The target was a VapC family toxin of a type II toxin-antitoxin system, from an Actinomycetes bacterium.

Target sequence: MTFLDAYGLIALVVDGPAADEVQALLRSGDGRVVTVNLAEAVDVATRVHGASGKDLRSVIEPLLLSRSLVSVVSDEQQAWVAGELRAQHYDRRAQALSLADCFLIAHALADGAAIATADPAVAHVARVENVDLVPLPDSAGRRP

Starting nanobody, numbered sequentially along the chain: EVQLVESGGGLVQAGGSLRLSCVASGIILDDFFHAWYRQPPGNERDWVATIVGESTFYADSVKGRFTVSRDNAKNTLYLQMNSLEPEDTATYYCWDLERNIWGQGTLVTVSS

This is the structural model for those sequences.
């Protein structure tokens, strides 16, 4: 079981450097996404990459319906954990950890699951919290 | 060389049927994610149908009229289009998620 951040989802649609590794998780049925990170992927793909929400949905929705990708909804327990993680680890300059990423980490902790990410801040906090990491390549082929 | 080649388009009367084919070469189509899209003249590309494993999914505008299928022995993705309407006039493209490749397209024209 491996949770994807928004970067991983966007890589599928834009054929980014991580696309092959994300596809492998989906083929095995191991891919998970927290609904807040799905929302972040829609926002970033639209505002930053100019993708239409319709095109993004045409890829993601069949994957969710087929259960090749499984969405997870957060509850109050996850919200407490996510808030504490951000309060503990956030640094505006060194680790600009988003609240959505804190939900990602909270779910990985609760389920004993791994995180697939190219984000150094997420990777750092995952290691500190003893969350298994699947390092994904960034645009330069580097892995956190 | 990896290619997807669509065929089976043409001119058809409203209410008619066509079957589109998408033949893969240089790769073997697997049981994962394959899709059909269409681009009406002068408009943006629209999603039509997807097959993921043995599951199929359709845009609302084509549900009940179109059927996507895969024949792995022939390395071919199909789109069966029935009860065609003038609004179905478009260039139809197949797409493979794994390789992120598109075919060249095949034109379907539905006359009223």

All structures and binding outcomes here were computed predictions, and none was measured in an experiment.

The first mutant combined V52->M and F57->L in the binder's CDR2, where V52 had rested on target S66 and F57 on target P62, L65 and S66. Per the model, the pair probably impaired recognition severely, and the starting design remained the baseline. No reliable binding arrangement emerged. A longer side chain at 52 or the missing ring at 57 could have been responsible.

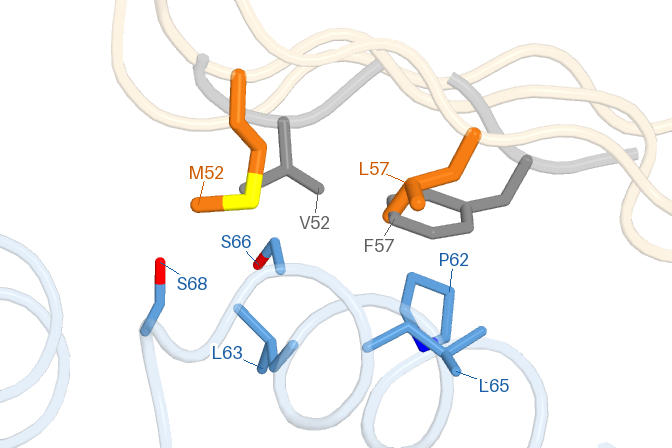
F57->L and V52->M near target P62, L63, L65, S66 and S68, with old side chains gray, new ones orange and target residues blue. Here and below, any dashes link polar atoms that lie close in one sampled model; only those that persist from model to model count as bonds in the text.

D30->E and F32->Y came next, in CDR1. D30 had formed a salt bridge with target R27, while F32 lay against target L26, R27 and L63. With both in place, the binder was predicted to underperform the baseline badly, and they were dropped. The model could not place it with confidence. A hydroxyl beside the target's leucines may have been costly, but so may the longer acid.

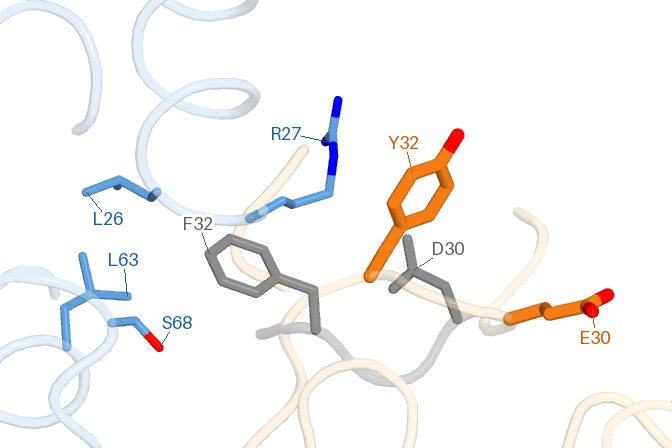
F32->Y and D30->E beside target L26, R27, L63 and S68.

F33->Y was paired with F57->M. Binder F33 had covered target V59, P62 and L63, next to the patch held by F57. These substitutions made for an essentially unchanged binder in the prediction and were not kept. Y33 retained its packing and hydrogen-bonded to the target backbone at S58 and V59. M57 lost target S66, while binder V52 gained target P62. Gains and losses may have cancelled.

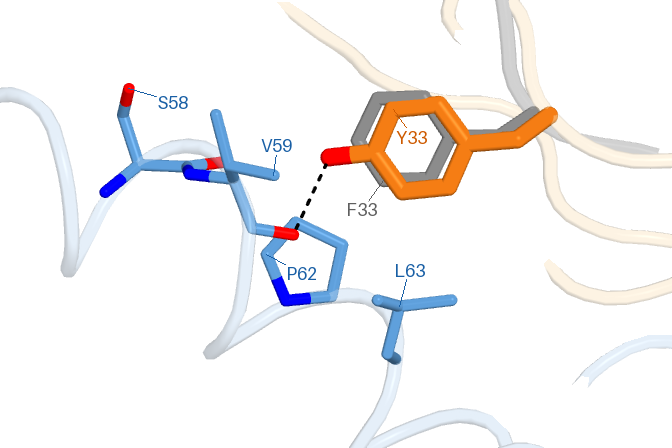
F33->Y with target S58, V59, P62 and L63.

F33->Y was then combined with V52->A, changing the residues over target V59, P62 and L63 and against target S66. The computed call was much weaker binding than the baseline, which stood. The complex had no dependable geometry. Since Y33 had been tolerated in the previous mutant, suspicion fell on alanine, perhaps too small to support the CDR2 contact.

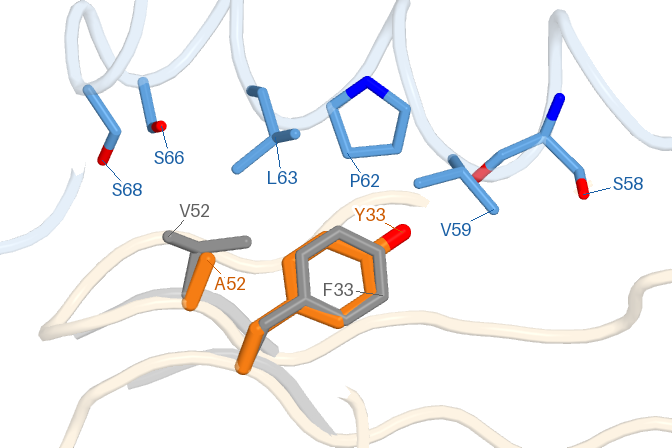
F33->Y and V52->A laid onto the earlier design's pose, with target S58, V59, P62, L63, S66 and S68.

F57->H alone altered the ring lying on target P62, L65 and S66. Once it was introduced, the modelled interaction persisted at about the same strength, and the baseline kept F57. H57 held target P62 and L65 but not S66, and binder V52 again reached target P62. A smaller, more polar ring apparently covered enough of this patch.

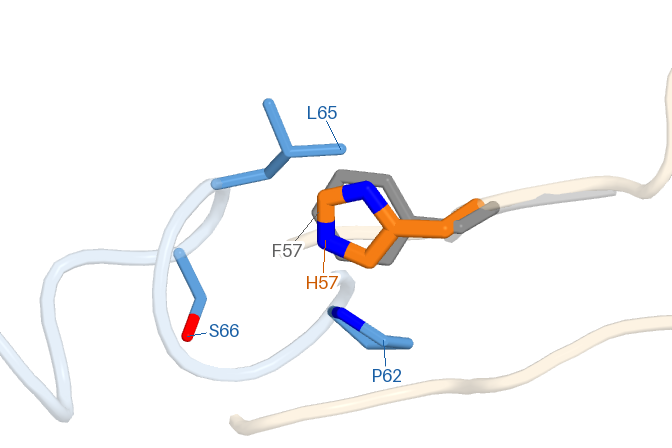
F57->H against target P62, L65 and S66.

N100->Q lengthened a CDR3 residue that had touched target D15. This mutant was predicted to bind better and became the baseline. Q100 kept that contact and added a hydrogen bond to the backbone of target L12. The extra methylene probably brought the amide within reach of the main chain.

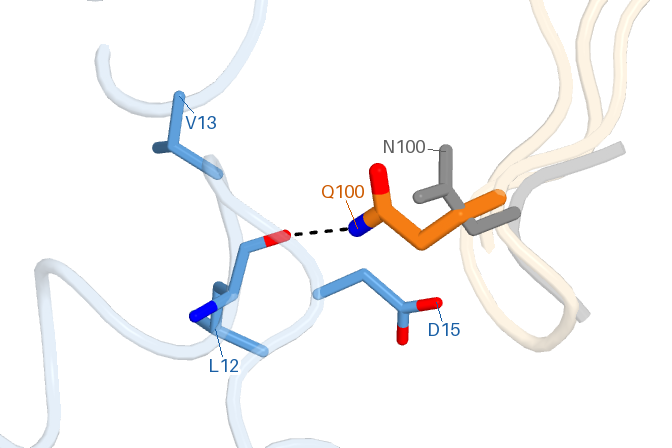
N100->Q near target L12, V13 and D15.

S55->E and E98->S followed. Binder S55 had no persistent target contact, whereas E98 leaned on target Q23 and formed a salt bridge with target R27. Per the model, the pair probably enhanced recognition, and both joined the baseline. E55 reached target S66, S98 hydrogen-bonded to target R27, and binder Q100 gained a hydrogen bond to the backbone of target D15. The salt bridge from 98 thus seemed dispensable, although neither substitution could be credited separately.

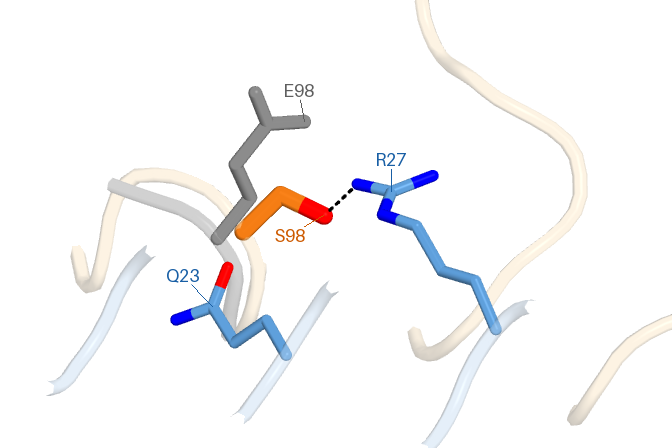
E98->S beside target Q23 and R27.

L97->V and S98->V changed adjacent CDR3 residues. In the baseline, L97 touched target L12 and hydrogen-bonded through its backbone to target Q23, while S98 bonded to target R27. With the valines in place, the binder appeared in the model to fall far short of the baseline, so they were discarded. No trustworthy complex was found. Consecutive beta-branched residues may have distorted the loop, or V97 may have been too short to reach target L12.

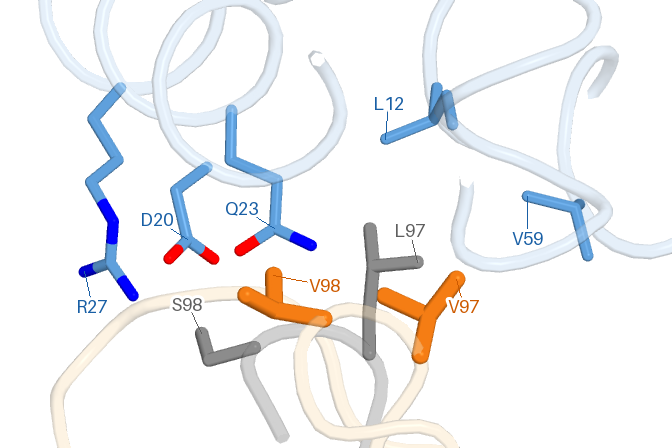
S98->V and L97->V laid onto the earlier design's pose, with target L12, D20, Q23, R27 and V59.

F57->Y and S98->D replaced the ring on target P62, L65 and S66 and the serine bonded to target R27. Together they made for a much worse predicted binder and were not retained. D98 formed a salt bridge with target R27, but Y57 lost target P62, which binder W47 now touched. Binder F33 also lost target V59, and binder E55 lost target S66. The new charge pair apparently could not offset the disturbed packing.

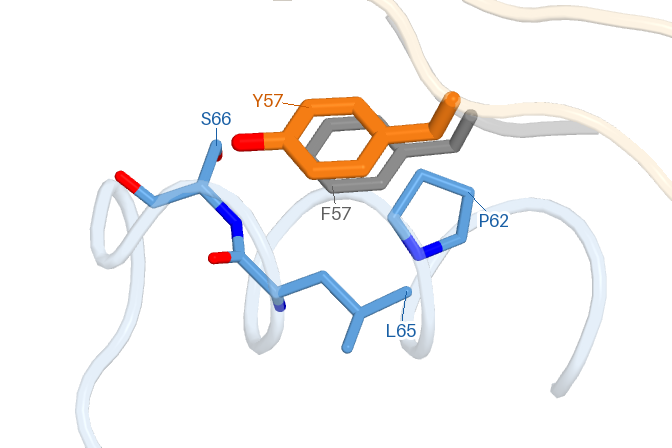
F57->Y with target P62, L65 and S66.

F32->M, on its own, changed the residue set against target L26, R27 and L63. The computed call was a large weakening relative to the baseline, and F32 stayed. The binder's placement became uncertain. Methionine preserved hydrophobicity, so the result suggested that this site also needed a broad, rigid surface.

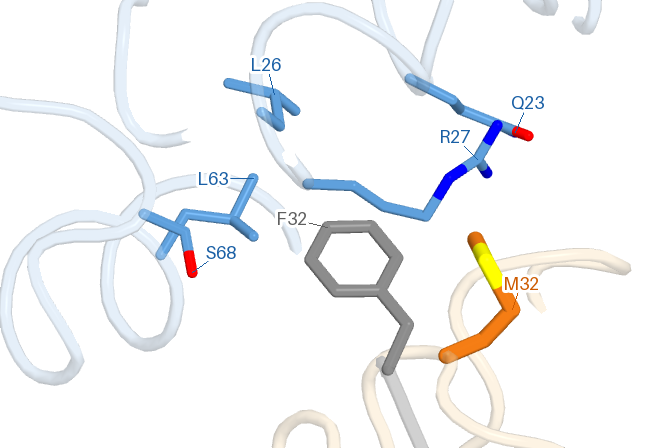
F32->M near target Q23, L26, R27, L63 and S68.

T50->I was tried with F57->Y. Both original residues touched target P62, and F57 also touched target L65 and S66. Once these were introduced, the predicted interaction weakened, leaving the baseline in place. I50 kept target P62, but Y57 again lost it, and binder F32 and F33 lost target L63 and V59, respectively. Binder Y37 switched its hydrogen bond to the backbone of target S58. Binder W47 bonded to target E61, but binder D46 came close to that same acid. Poorer packing and charge repulsion were plausible causes.

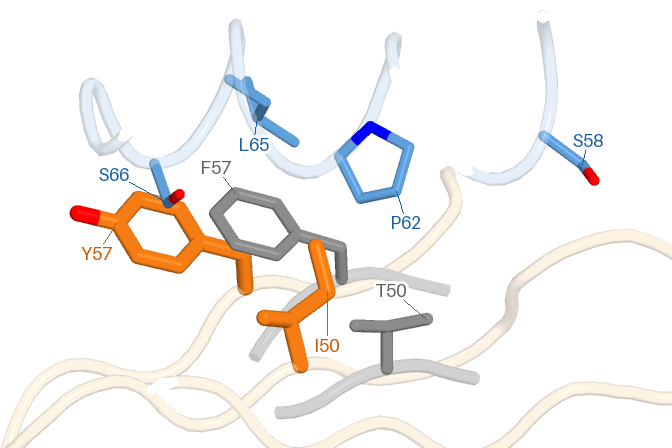
F57->Y and T50->I with target S58, P62, L65 and S66.

S98->A removed the hydroxyl from the residue hydrogen-bonded to target R27. The mutant was expected to bind about as well as the baseline, which kept serine. A98 made a backbone hydrogen bond to target Q23 instead. The bond to the arginine therefore seemed either minor or replaceable.

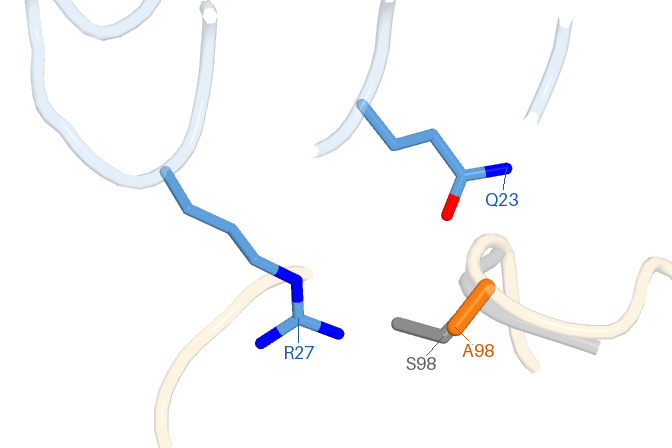
S98->A beside target Q23 and R27.

F32->V put a short, branched side chain where the ring had met target L26, R27 and L63. Per the model, it probably damaged recognition greatly, and it was set aside. No convincing bound arrangement remained. Valine was likely too small to span these residues, consistent with hydrophobicity alone being insufficient here.

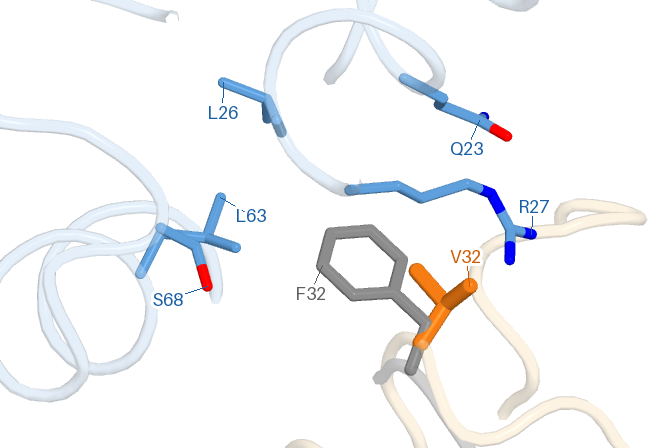
F32->V laid onto the earlier design's pose, with target Q23, L26, R27, L63 and S68.

F32->G and L97->K altered both that CDR1 contact and the leucine touching target L12 and Q23. With them in place, the binder was predicted to underperform the baseline by a wide margin, and neither was kept. Its position on the target was unresolved. Removing the ring could have sufficed, so the cost of a charge near target L12 remained unknown.

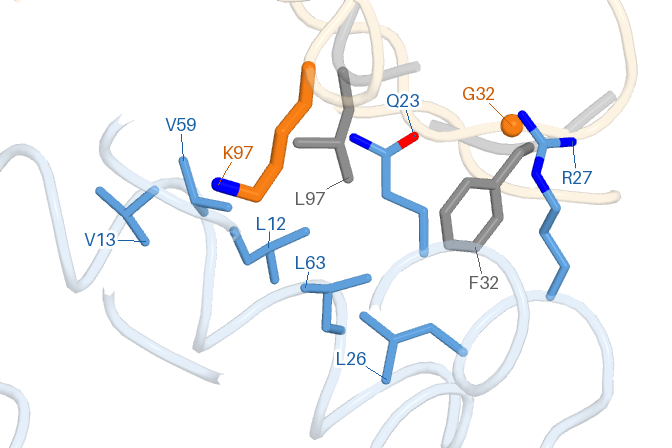
L97->K and F32->G laid onto the earlier design's pose, with target L12, V13, Q23, L26, R27, V59 and L63.

F32->W and F33->Y enlarged both CDR1 rings, which had covered target L26, R27 and L63 and target V59, P62 and L63, respectively. The pair made for a better predicted binder and became the baseline. W32 kept the old contacts and extended to target Q23, while Y33 added hydrogen bonds to the target backbone at S58 and V59. Binder D31 gained a salt bridge with target R27 as S98 lost its bond there. Wider aromatic coverage and the backbone bonds may both have helped, but neither substitution was tested alone.

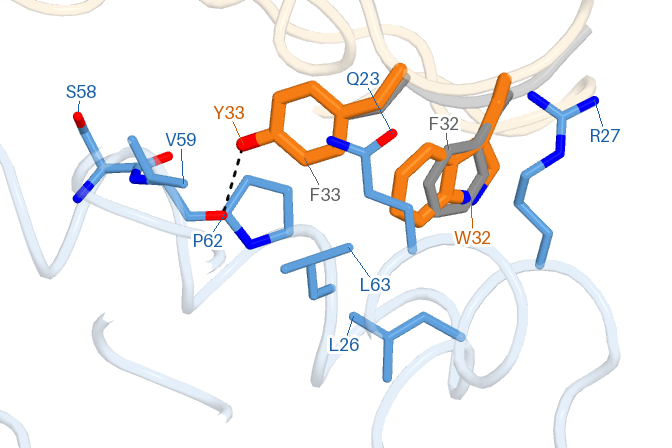
F32->W and F33->Y with target Q23, L26, R27, S58, V59, P62 and L63.

E54->S changed a CDR2 residue with no lasting target contact. The computed call was binding roughly unchanged from the baseline, which kept E54. S54 made no steady contact either, so this position probably contributed little to the interface.

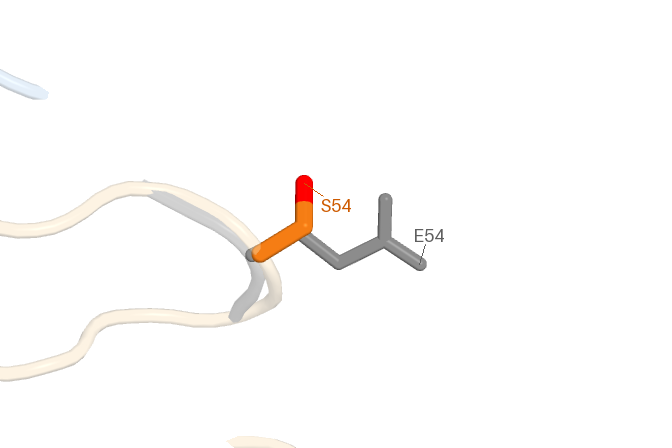
E54->S, with no target residue close enough to be drawn.

The best design carried F32->W, F33->Y, S55->E, E98->S and N100->Q. It was predicted to bind far better than the starting nanobody, with a confidently modelled interface.

Final sequence: EVQLVESGGGLVQAGGSLRLSCVASGIILDDWYHAWYRQPPGNERDWVATIVGEETFYADSVKGRFTVSRDNAKNTLYLQMNSLEPEDTATYYCWDLSRQIWGQGTLVTVSS

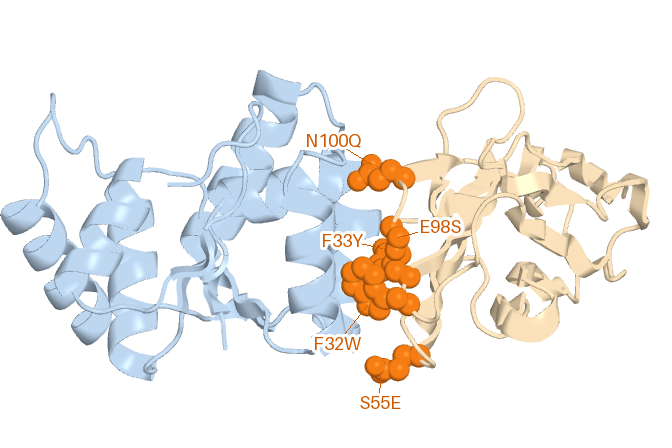
The whole final complex, with the target pale blue, the binder pale orange and side chains that differ from the start as orange spheres.

Overall, the predictions favored aromatic CDR1 residues over the target's helical surface. Binder position 32 suited phenylalanine or tryptophan against target L26, R27 and L63, whereas methionine or valine alone was very costly. Position 33 suited a ring over target V59, P62 and L63, with tyrosine also bonding to the backbone. Around target P62, L65 and S66, the favored binder residues were T50, V52, E55 and F57, with histidine tolerated at 57. In CDR3, the predictions favored glutamine at 100 to reach the backbone of target L12, retention of L97, and a small residue such as serine or alanine at 98.

Binder D30 and D31 paired with target R27, and framework E44 and D46 with target K54. Binder Y37 and W47 met target S58, and W95 met target V59. Of these, only D30 was ever substituted, so their importance was inferred from contacts.

The predictions argued against losing the ring at 32 and, less conclusively because other substitutions accompanied them, against tyrosine at 32 or 57 and the replacements tried at 52 and 97. They favored preserving hydrophobic packing and reaching the target's backbone over adding a salt bridge at the expense of fit.